# Minibinder design against a DUF6950 family protein from Seohaeicola

Target sequence: MDRLSLLIAYAAEAGARPFRPGRHDCALFAAGWVKLATGQDFAQGWRSTYRSLKRGQQLLEDAGFADHVDFAAAHLPEIAPAFAQIGDLAVLDDNAFGIVAGEMIYCLKPRGLGLIPRSAMRRAFAVRTP

Starting minibinder: QYMTPEDLKAMAKIEKELKSKYVKREGDEEMQKDLDKFIKKYPEYAELIRSMGSYIKKEGEEYLKKLQ

Here is the predicted structure of the unmutated complex.
Amino acid sequence: MDRLSLLIAYAAEAGARPFRPGRHDCALFAAGWVKLATGQDFAQGWRSTYRSLKRGQQLLEDAGFADHVDFAAAHLPEIAPAFAQIGDLAVLDDNAFGIVAGEMIYCLKPRGLGLIPRSAMRRAFAVRTP
Amino acid sequence: QYMTPEDLKAMAKIEKELKSKYVKREGDEEMQKDLDKFIKKYPEYAELIRSMGSYIKKEGEEYLKKLQ
Repeated sequence: MDRLSLLIAYAAEAGARPFRPGRHDCALFAAGWVKLATGQDFAQGWRSTYRSLKRGQQLLEDAGFADHVDFAAAHLPEIAPAFAQIGDLAVLDDNAFGIVAGEMIYCLKPRGLGLIPRSAMRRAFAVRTP
Repeated sequence: QYMTPEDLKAMAKIEKELKSKYVKREGDEEMQKDLDKFIKKYPEYAELIRSMGSYIKKEGEEYLKKLQ
């Protein structure tokens, strides 16, 4: 399955599940995609360890990271937003992750799966297929 | 904007249909006609659908280069 088909199917699956910090949230949405696209599971050891976004942030700080973006910067190459392609990670204005889908970005929010313009991207991280 | 589960499934079906019809040898006119049809049906997802078309076209062009 090519990268676009994989992403569209992933977004459809993700949008069918309710938002649940520690089980299905914006960081786990991003990590689940990276695992699907690259085989690397950056959420390993984090899933089901927190039940609120506040607690998840505390666990990151205890592990030595300022937040989930700092965690991503330690594990993925940062790229200019202009070079972000389908399947790369975006950091949005509110510091949440999204997944680039061309001119739009998928983002998982408490109310469901959102679709926002690419112009909301402030930072980007490359997601490389092996 | 938020996508319903039904609309997410619809976008997946559109992507599959566009890809299956455009594996190769379809001209830019045929691609644009299909894109216009889907955009009329889902105008609120026009930029997502256009992004699908651009990606499929790019992959098709790379495939044609390999045949040369």

All structures and outcomes described here are model predictions, and none comes from an experiment.

## Binder helix 3 and the loop before it

Round 1 makes the replacement Tyr45Ser, and the design ranks far lower than the start. Tyr45, in a binder loop, lies against target Leu115. With serine there, the model cannot place the binder with confidence, so there are no new contacts to compare. The large ring may support the binder's own structure as well as covering the leucine. The starting design stays.

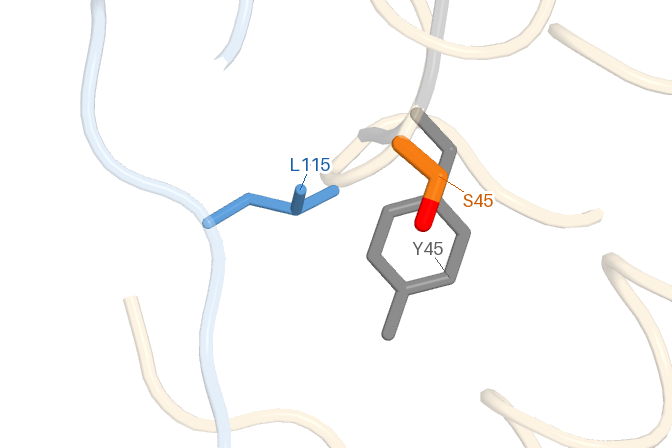
Tyr45Ser beside target Leu115, with the old side chain in gray, the new one in orange and target residues in blue. In every panel, a dashed line is a polar contact in that particular model; the description keeps to bonds found in a majority of the models.

Round 2 pairs Glu47Gly with Ser51Thr in helix 3. The result ranks higher and becomes the best design so far. Glu47 rests on target Met104, whereas glycine only grazes Met104 and Glu103. Thr51 keeps serine's contact with target Gly102 and its hydrogen bond to the Glu103 backbone, and adds a bond to the Ala101 backbone and a contact with Leu4. Binder Arg50 also forms a salt bridge with target Glu103.

Clearing position 47 may let the helix settle closer, while threonine offers both a hydroxyl and a methyl group, but the credit cannot be divided between them. Some contacts disappear, including that of binder Tyr45 with target Leu115, so that contact alone is unlikely to explain round 1.

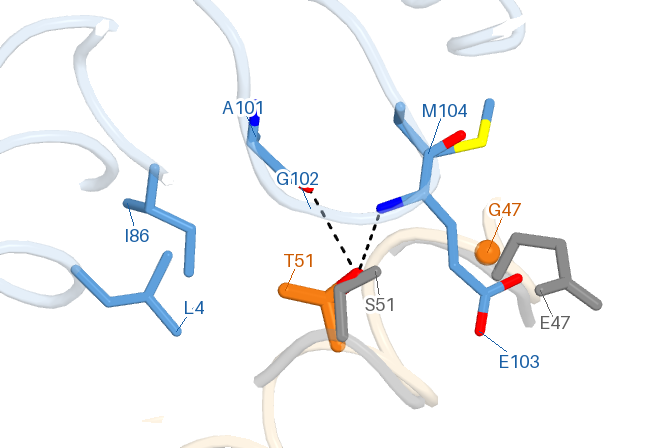
Glu47Gly and Ser51Thr, with target Leu4, Ala101, Gly102, Glu103 and Met104.

In round 3, Gly47Ser ranks lower, and glycine is retained. Serine restores contact with target Met104, but binder Arg50 loses its salt bridge to target Glu103, and binder Leu48 parts from target Tyr106. Both glutamate and serine at position 47 touch Met104 in designs that lack this bridge, which suggests that even a small side chain here gets in the way of its neighbors.

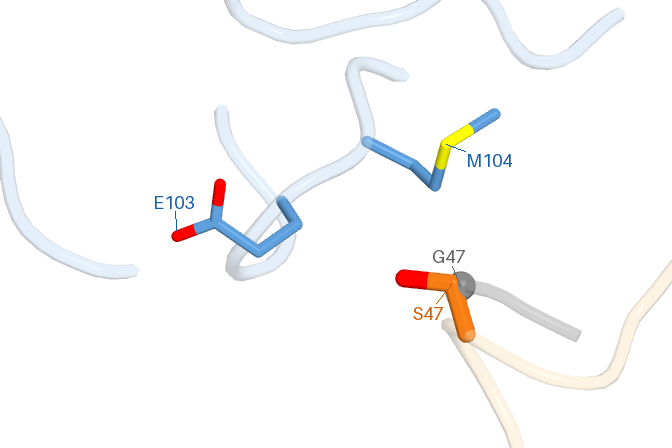
Gly47Ser next to target Glu103 and Met104.

Round 4 combines Leu48Tyr and Thr51Val, which together rank far lower and are dropped. No reliable binding arrangement emerges. Tyrosine may be too large for the place Leu48 occupies against target Tyr106 and Leu115. Valine has threonine's shape but no hydroxyl to offer the backbone of target Ala101 and Glu103. Either replacement, or both, could be responsible.

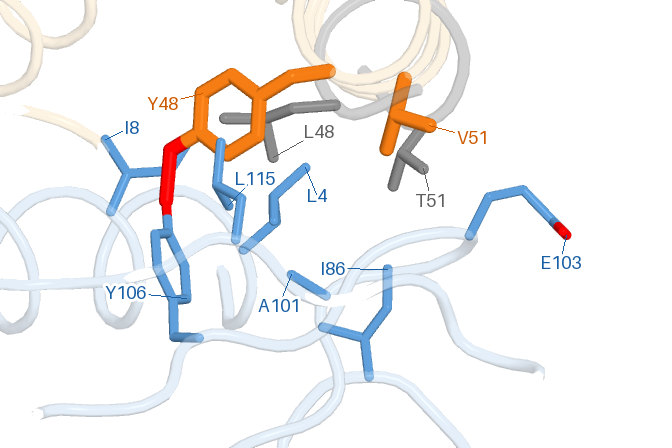
Leu48Tyr and Thr51Val, with target Ala101, Glu103, Tyr106 and Leu115.

## Binder helix 1 against the target's first helix

Round 5 introduces Leu8Ala and Ala12Leu in binder helix 1. The ranking is about the same, and neither is carried forward. Binder Leu8 spans target Ala11, Ala12, Gly15 and Leu113, of which alanine reaches only Ala12. At binder position 12, the alanine that just brushes target Ile8 gives way to a leucine that meets Ile8 and Ala9. Binder Met3 also gains contact with target Tyr106 and Leu113, and binder Pro5 with target Gly15. These gains may make up for the smaller residue at position 8.

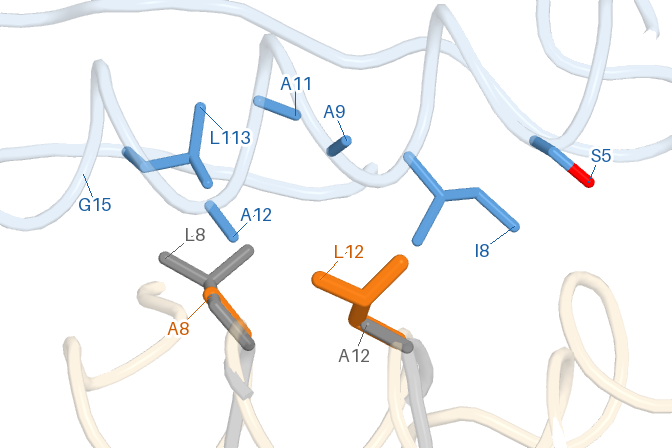
Binder Leu8Ala and Ala12Leu, with target Ile8, Ala9, Ala11, Ala12, Gly15 and Leu113.

With Leu8Tyr, round 6 ranks far lower, so leucine stays. Tyrosine still touches target Ala12, Gly15 and Leu113, and even forms a hydrogen bond to the Gly15 backbone. However, it no longer reaches target Ala11, and binder Leu48 loses target Tyr106. Alanines and a glycine make a shallow surface, and a long, rigid ring may prop the binder away from it at a cost the new bond does not repay.

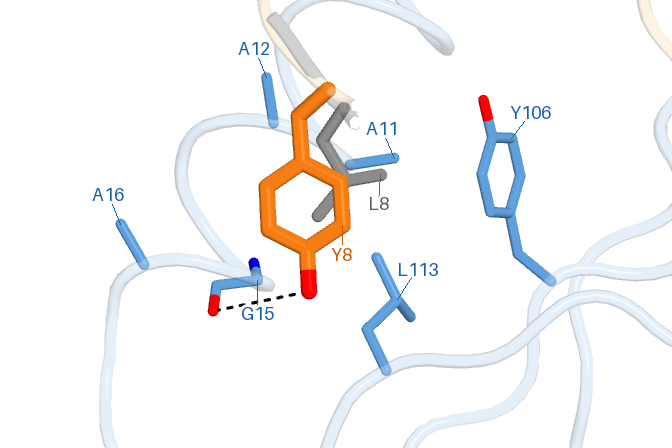
Leu8Tyr among target Ala11, Ala12, Gly15 and Leu113.

Round 7 tries Met11Gln, which also ranks far lower and is discarded. Binder Met11 makes only a glancing contact with target Ile8, while glutamine forms a hydrogen bond to target Tyr106. Binder Met3 and Tyr45 gain contacts, but binder Leu8 loses target Ala11 and binder Leu48 loses target Tyr106. A plausible reading is that methionine fills a nonpolar space between binder and target, where an amide is costly to bury and displaces nearby side chains.

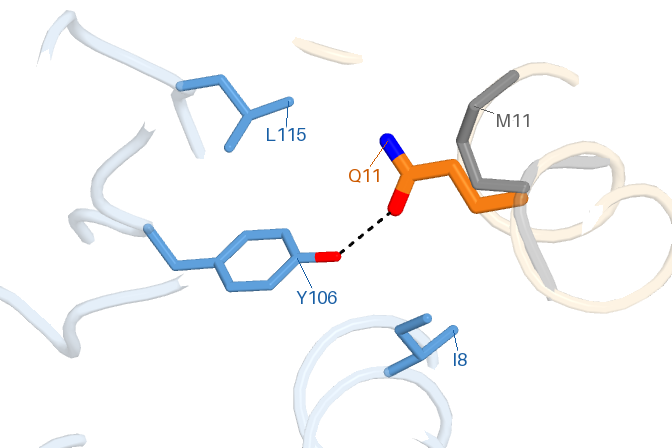
Met11Gln near target Ile8, Tyr106 and Leu115.

## Along the target's strands and loops

The replacement in round 8 is Thr51Ile. It ranks far lower than the best design so far, which keeps its threonine. Isoleucine still touches target Gly102, but loses Leu4 and the hydrogen bonds to the Ala101 and Glu103 backbone. The salt bridge from binder Arg50 to target Glu103 goes as well. This single replacement suggests that position 51 needs a small side chain with a hydroxyl. That fits serine and threonine both bonding to the backbone here, and the low ranking of the valine design in round 4.

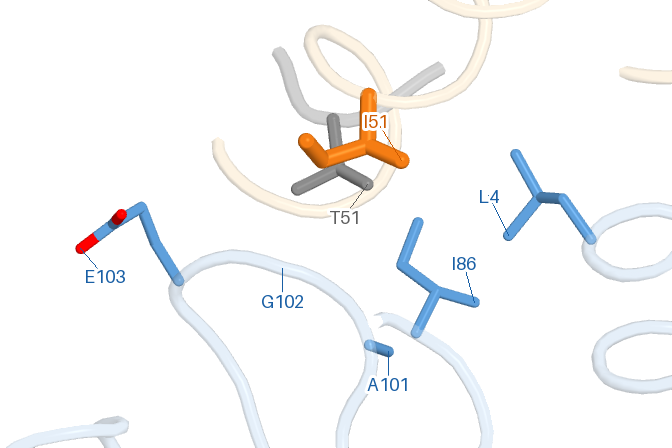
Thr51Ile facing target Leu4, Ala101, Gly102 and Glu103.

Round 9, Tyr2Asn, leaves the ranking essentially unchanged and is not adopted. Tyr2, in the binder's N-terminal loop, leans on target Arg111 and Gly112, whereas asparagine only skims the stretch from Arg111 to Gly114. The ring's contacts therefore seem to contribute little. The flanking binder residues, Gln1 and Met3, hold this segment through backbone hydrogen bonds, which may matter more.

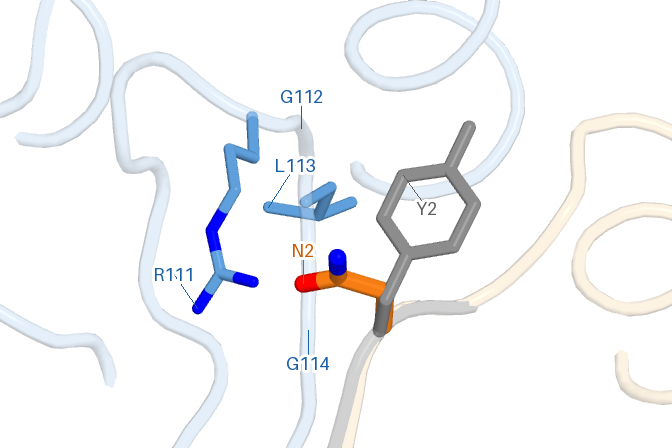
Tyr2Asn alongside target Arg111, Gly112, Leu113 and Gly114.

Leu8Phe, in round 10, ranks lower and is set aside. Phenylalanine touches the same target residues as leucine: Ala11, Ala12, Gly15 and Leu113. Yet binder Leu48 again loses target Tyr106, as it does with tyrosine at position 8. Since phenylalanine has no hydroxyl, the aromatic ring itself is probably a poor fit, with tyrosine's extra length or polarity adding to the penalty.

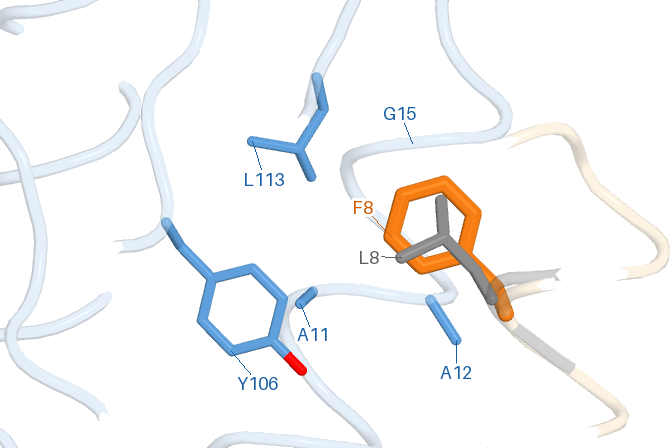
Leu8Phe with target Ala11, Ala12, Gly15, Tyr106 and Leu113.

Round 11 makes Leu48Ile; the design ranks lower, and leucine remains. Both side chains meet target Tyr106 and Leu115, and the only contact lost is between binder Thr51 and target Gly102. Isoleucine branches closer to the backbone and favors helices less than leucine does, so it may shift helix 3 a little. Shape appears to matter here along with nonpolar character.

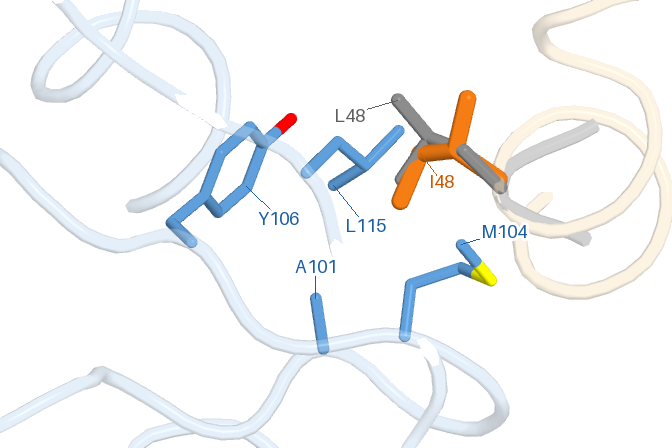
Leu48Ile beside target Ala101, Met104, Tyr106 and Leu115.

For round 12 the replacement is Gln1Tyr, which ranks lower and is not kept. With either residue, the binder's backbone at position 1 forms a hydrogen bond with the backbone of target Leu115. Nothing else changes in the contacts, so they do not explain the drop.

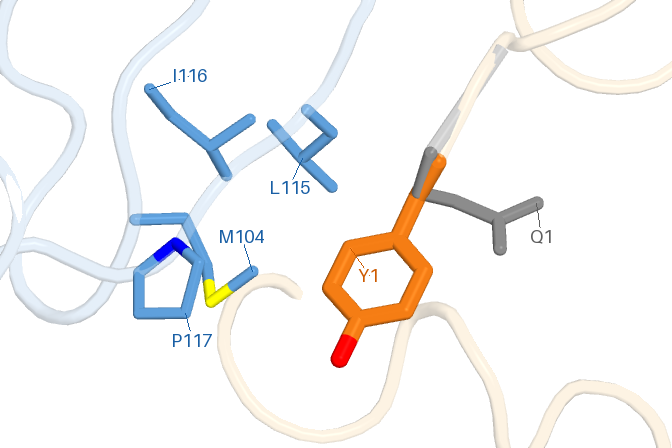
Gln1Tyr near target Met104, Leu115, Ile116 and Pro117.

## Around the target's N-terminus

Round 13 brings Glu59Gln to helix 3, and it ranks higher, becoming the best design so far. Glu59 sits against target Asp2, placing negative charges close together. Glutamine is nearly the same size but neutral, and its amide forms a hydrogen bond with Asp2. As no other contact changes, the likely cause is the exchange of a repulsion for a favorable polar interaction.

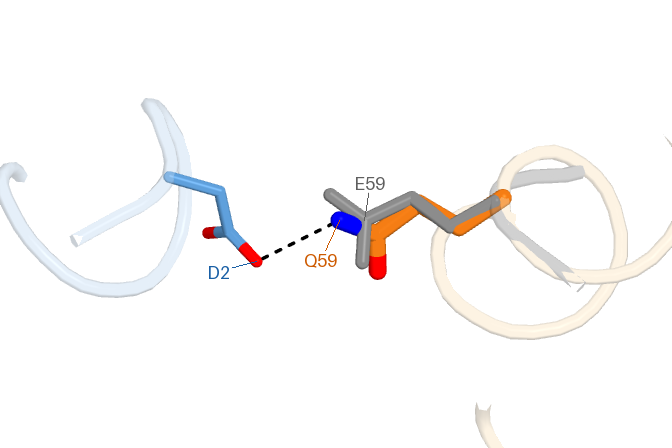
Glu59Gln next to target Asp2.

In round 14, Glu15His and Ser20Glu together rank level with the best design so far, and both are left out. Binder Glu15, in helix 1, also lies near target Asp2, while touching Ser5 and Ile8 and forming a hydrogen bond with Ser5. Histidine keeps those contacts, removes the like charge and adds target Leu4. Binder Tyr55 gains a hydrogen bond to the backbone of target Arg3, and binder Gln59 presses against Asp2. Position 20 has no lasting contact with the target as either serine or glutamate.

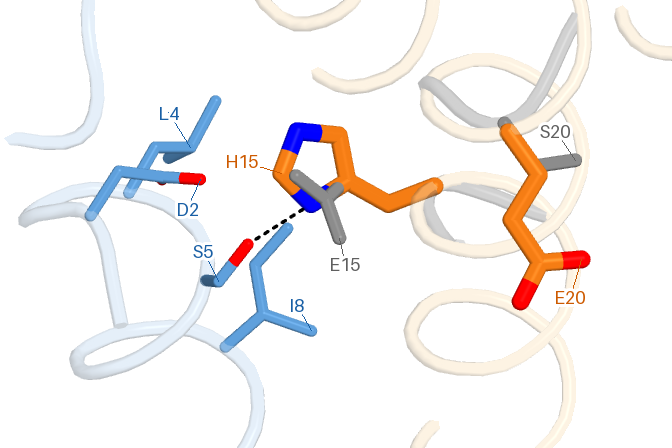
Glu15His and Ser20Glu, with target Asp2, Leu4, Ser5 and Ile8.

Round 15 takes Glu15His alone. Again the ranking hardly moves, and Glu15 stays. Histidine makes the same contacts as in round 14, and the bond from binder Tyr55 to target Arg3 reappears, so Ser20Glu is evidently not masking a benefit. Removing a negative charge near target Asp2 thus helps at position 59 but not here. Perhaps binder Lys19, which forms a salt bridge with Asp2, already offsets the charge of Glu15.

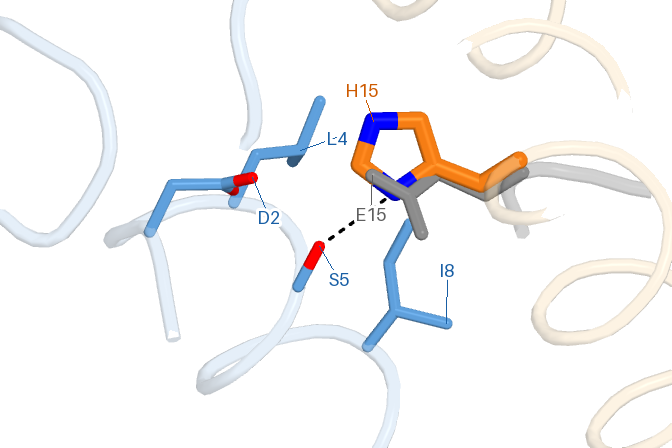
Glu15His with target Asp2, Leu4, Ser5 and Ile8.

Round 16 applies Leu8Met and Lys19Pro, and the pair ranks far lower and is rejected. The predicted placement is too uncertain to show new contacts. Proline cannot supply Lys19's salt bridge to target Asp2 or its hydrogen bond to Ser5, and it tends to break helices, which makes it the likelier cause. Methionine could also fit less well than leucine against the target's Ala11 to Gly15 patch, but it is not tested alone.

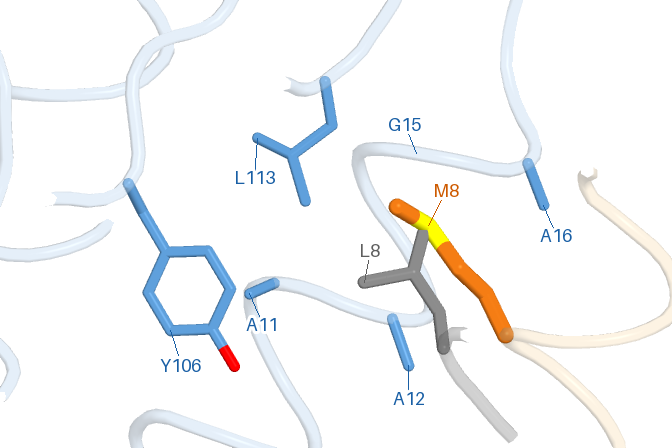
Leu8Met among target Ala11, Ala12, Gly15 and Leu113.

Round 17 joins Ala12Leu with Tyr55Met. The design ranks about the same, and neither replacement is taken up. Binder Leu12 again reaches target Ile8 and Ala9, where alanine makes little contact. In helix 3, Met55 keeps tyrosine's contacts with target Leu4 and Ile86 but gives up Asp2. Binder Thr51 picks up target Leu4, and binder Leu48 loses target Tyr106, so that loss does not always accompany a lower ranking. Methionine may be an adequate nonpolar substitute, although Leu12 could be compensating for it.

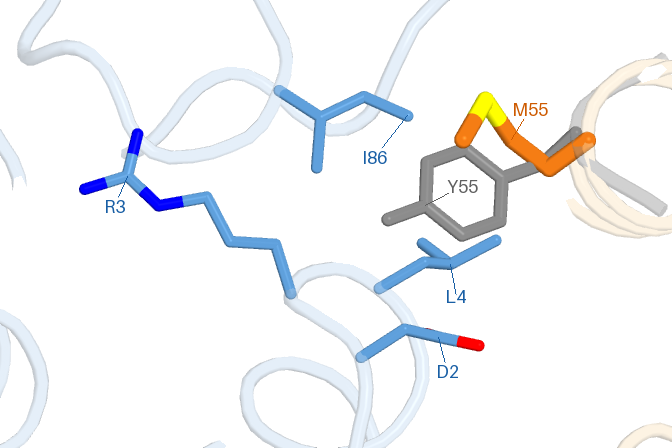
Tyr55Met near target Asp2, Arg3, Leu4 and Ile86.

## The final complex

The best design overall comes from round 13 and carries Glu47Gly, Ser51Thr and Glu59Gln. It ranks far higher than the start, and its interface is predicted with confidence.

Final minibinder: QYMTPEDLKAMAKIEKELKSKYVKREGDEEMQKDLDKFIKKYPEYAGLIRTMGSYIKKQGEEYLKKLQ

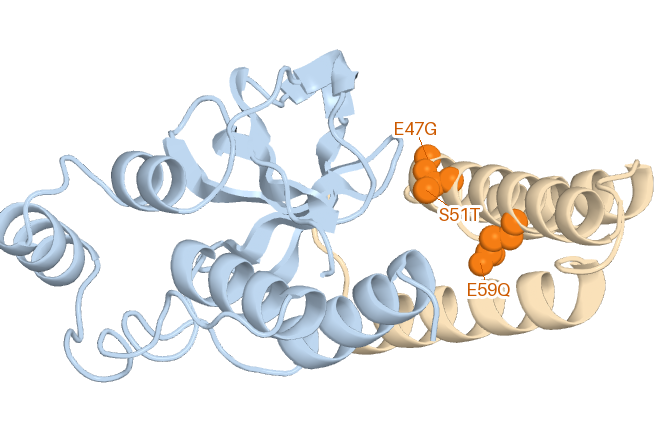
The final complex, with the target in pale blue, the binder in pale orange and side chains that differ from the start as orange spheres.

## What this target wants from a binder

The predictions favor a close approach by binder helix 3 to the target's Ala101 to Met104 segment. Glycine at position 47 appears to leave room for it, threonine at 51 bonds to the target backbone, and Arg50 pairs with target Glu103. Serine at 47 and isoleucine at 51 are disfavored.

For the nonpolar contacts, they favor leucine at binder position 8 against target Ala11, Ala12, Gly15 and Leu113, and leucine at 48 against target Tyr106 and Leu115. Position 55 covers target Leu4 and Ile86 with a large, mostly nonpolar side chain. Avoid aromatic rings at 8 and isoleucine at 48. Keep Met11 and Tyr45, whose importance exceeds what their direct contacts suggest.

Near target Asp2, the predictions favor a neutral hydrogen-bond donor at binder position 59 over an acid. Lys19 supplies a complementary charge, and proline there is best avoided. At the binder's N-terminus, keep Gln1 and the backbone pairing with target Leu113 and Leu115. Binder positions 2, 12, 15 and 20 appear tolerant of the residues tried, and the extra contacts at 12 and 15 bring no predicted gain.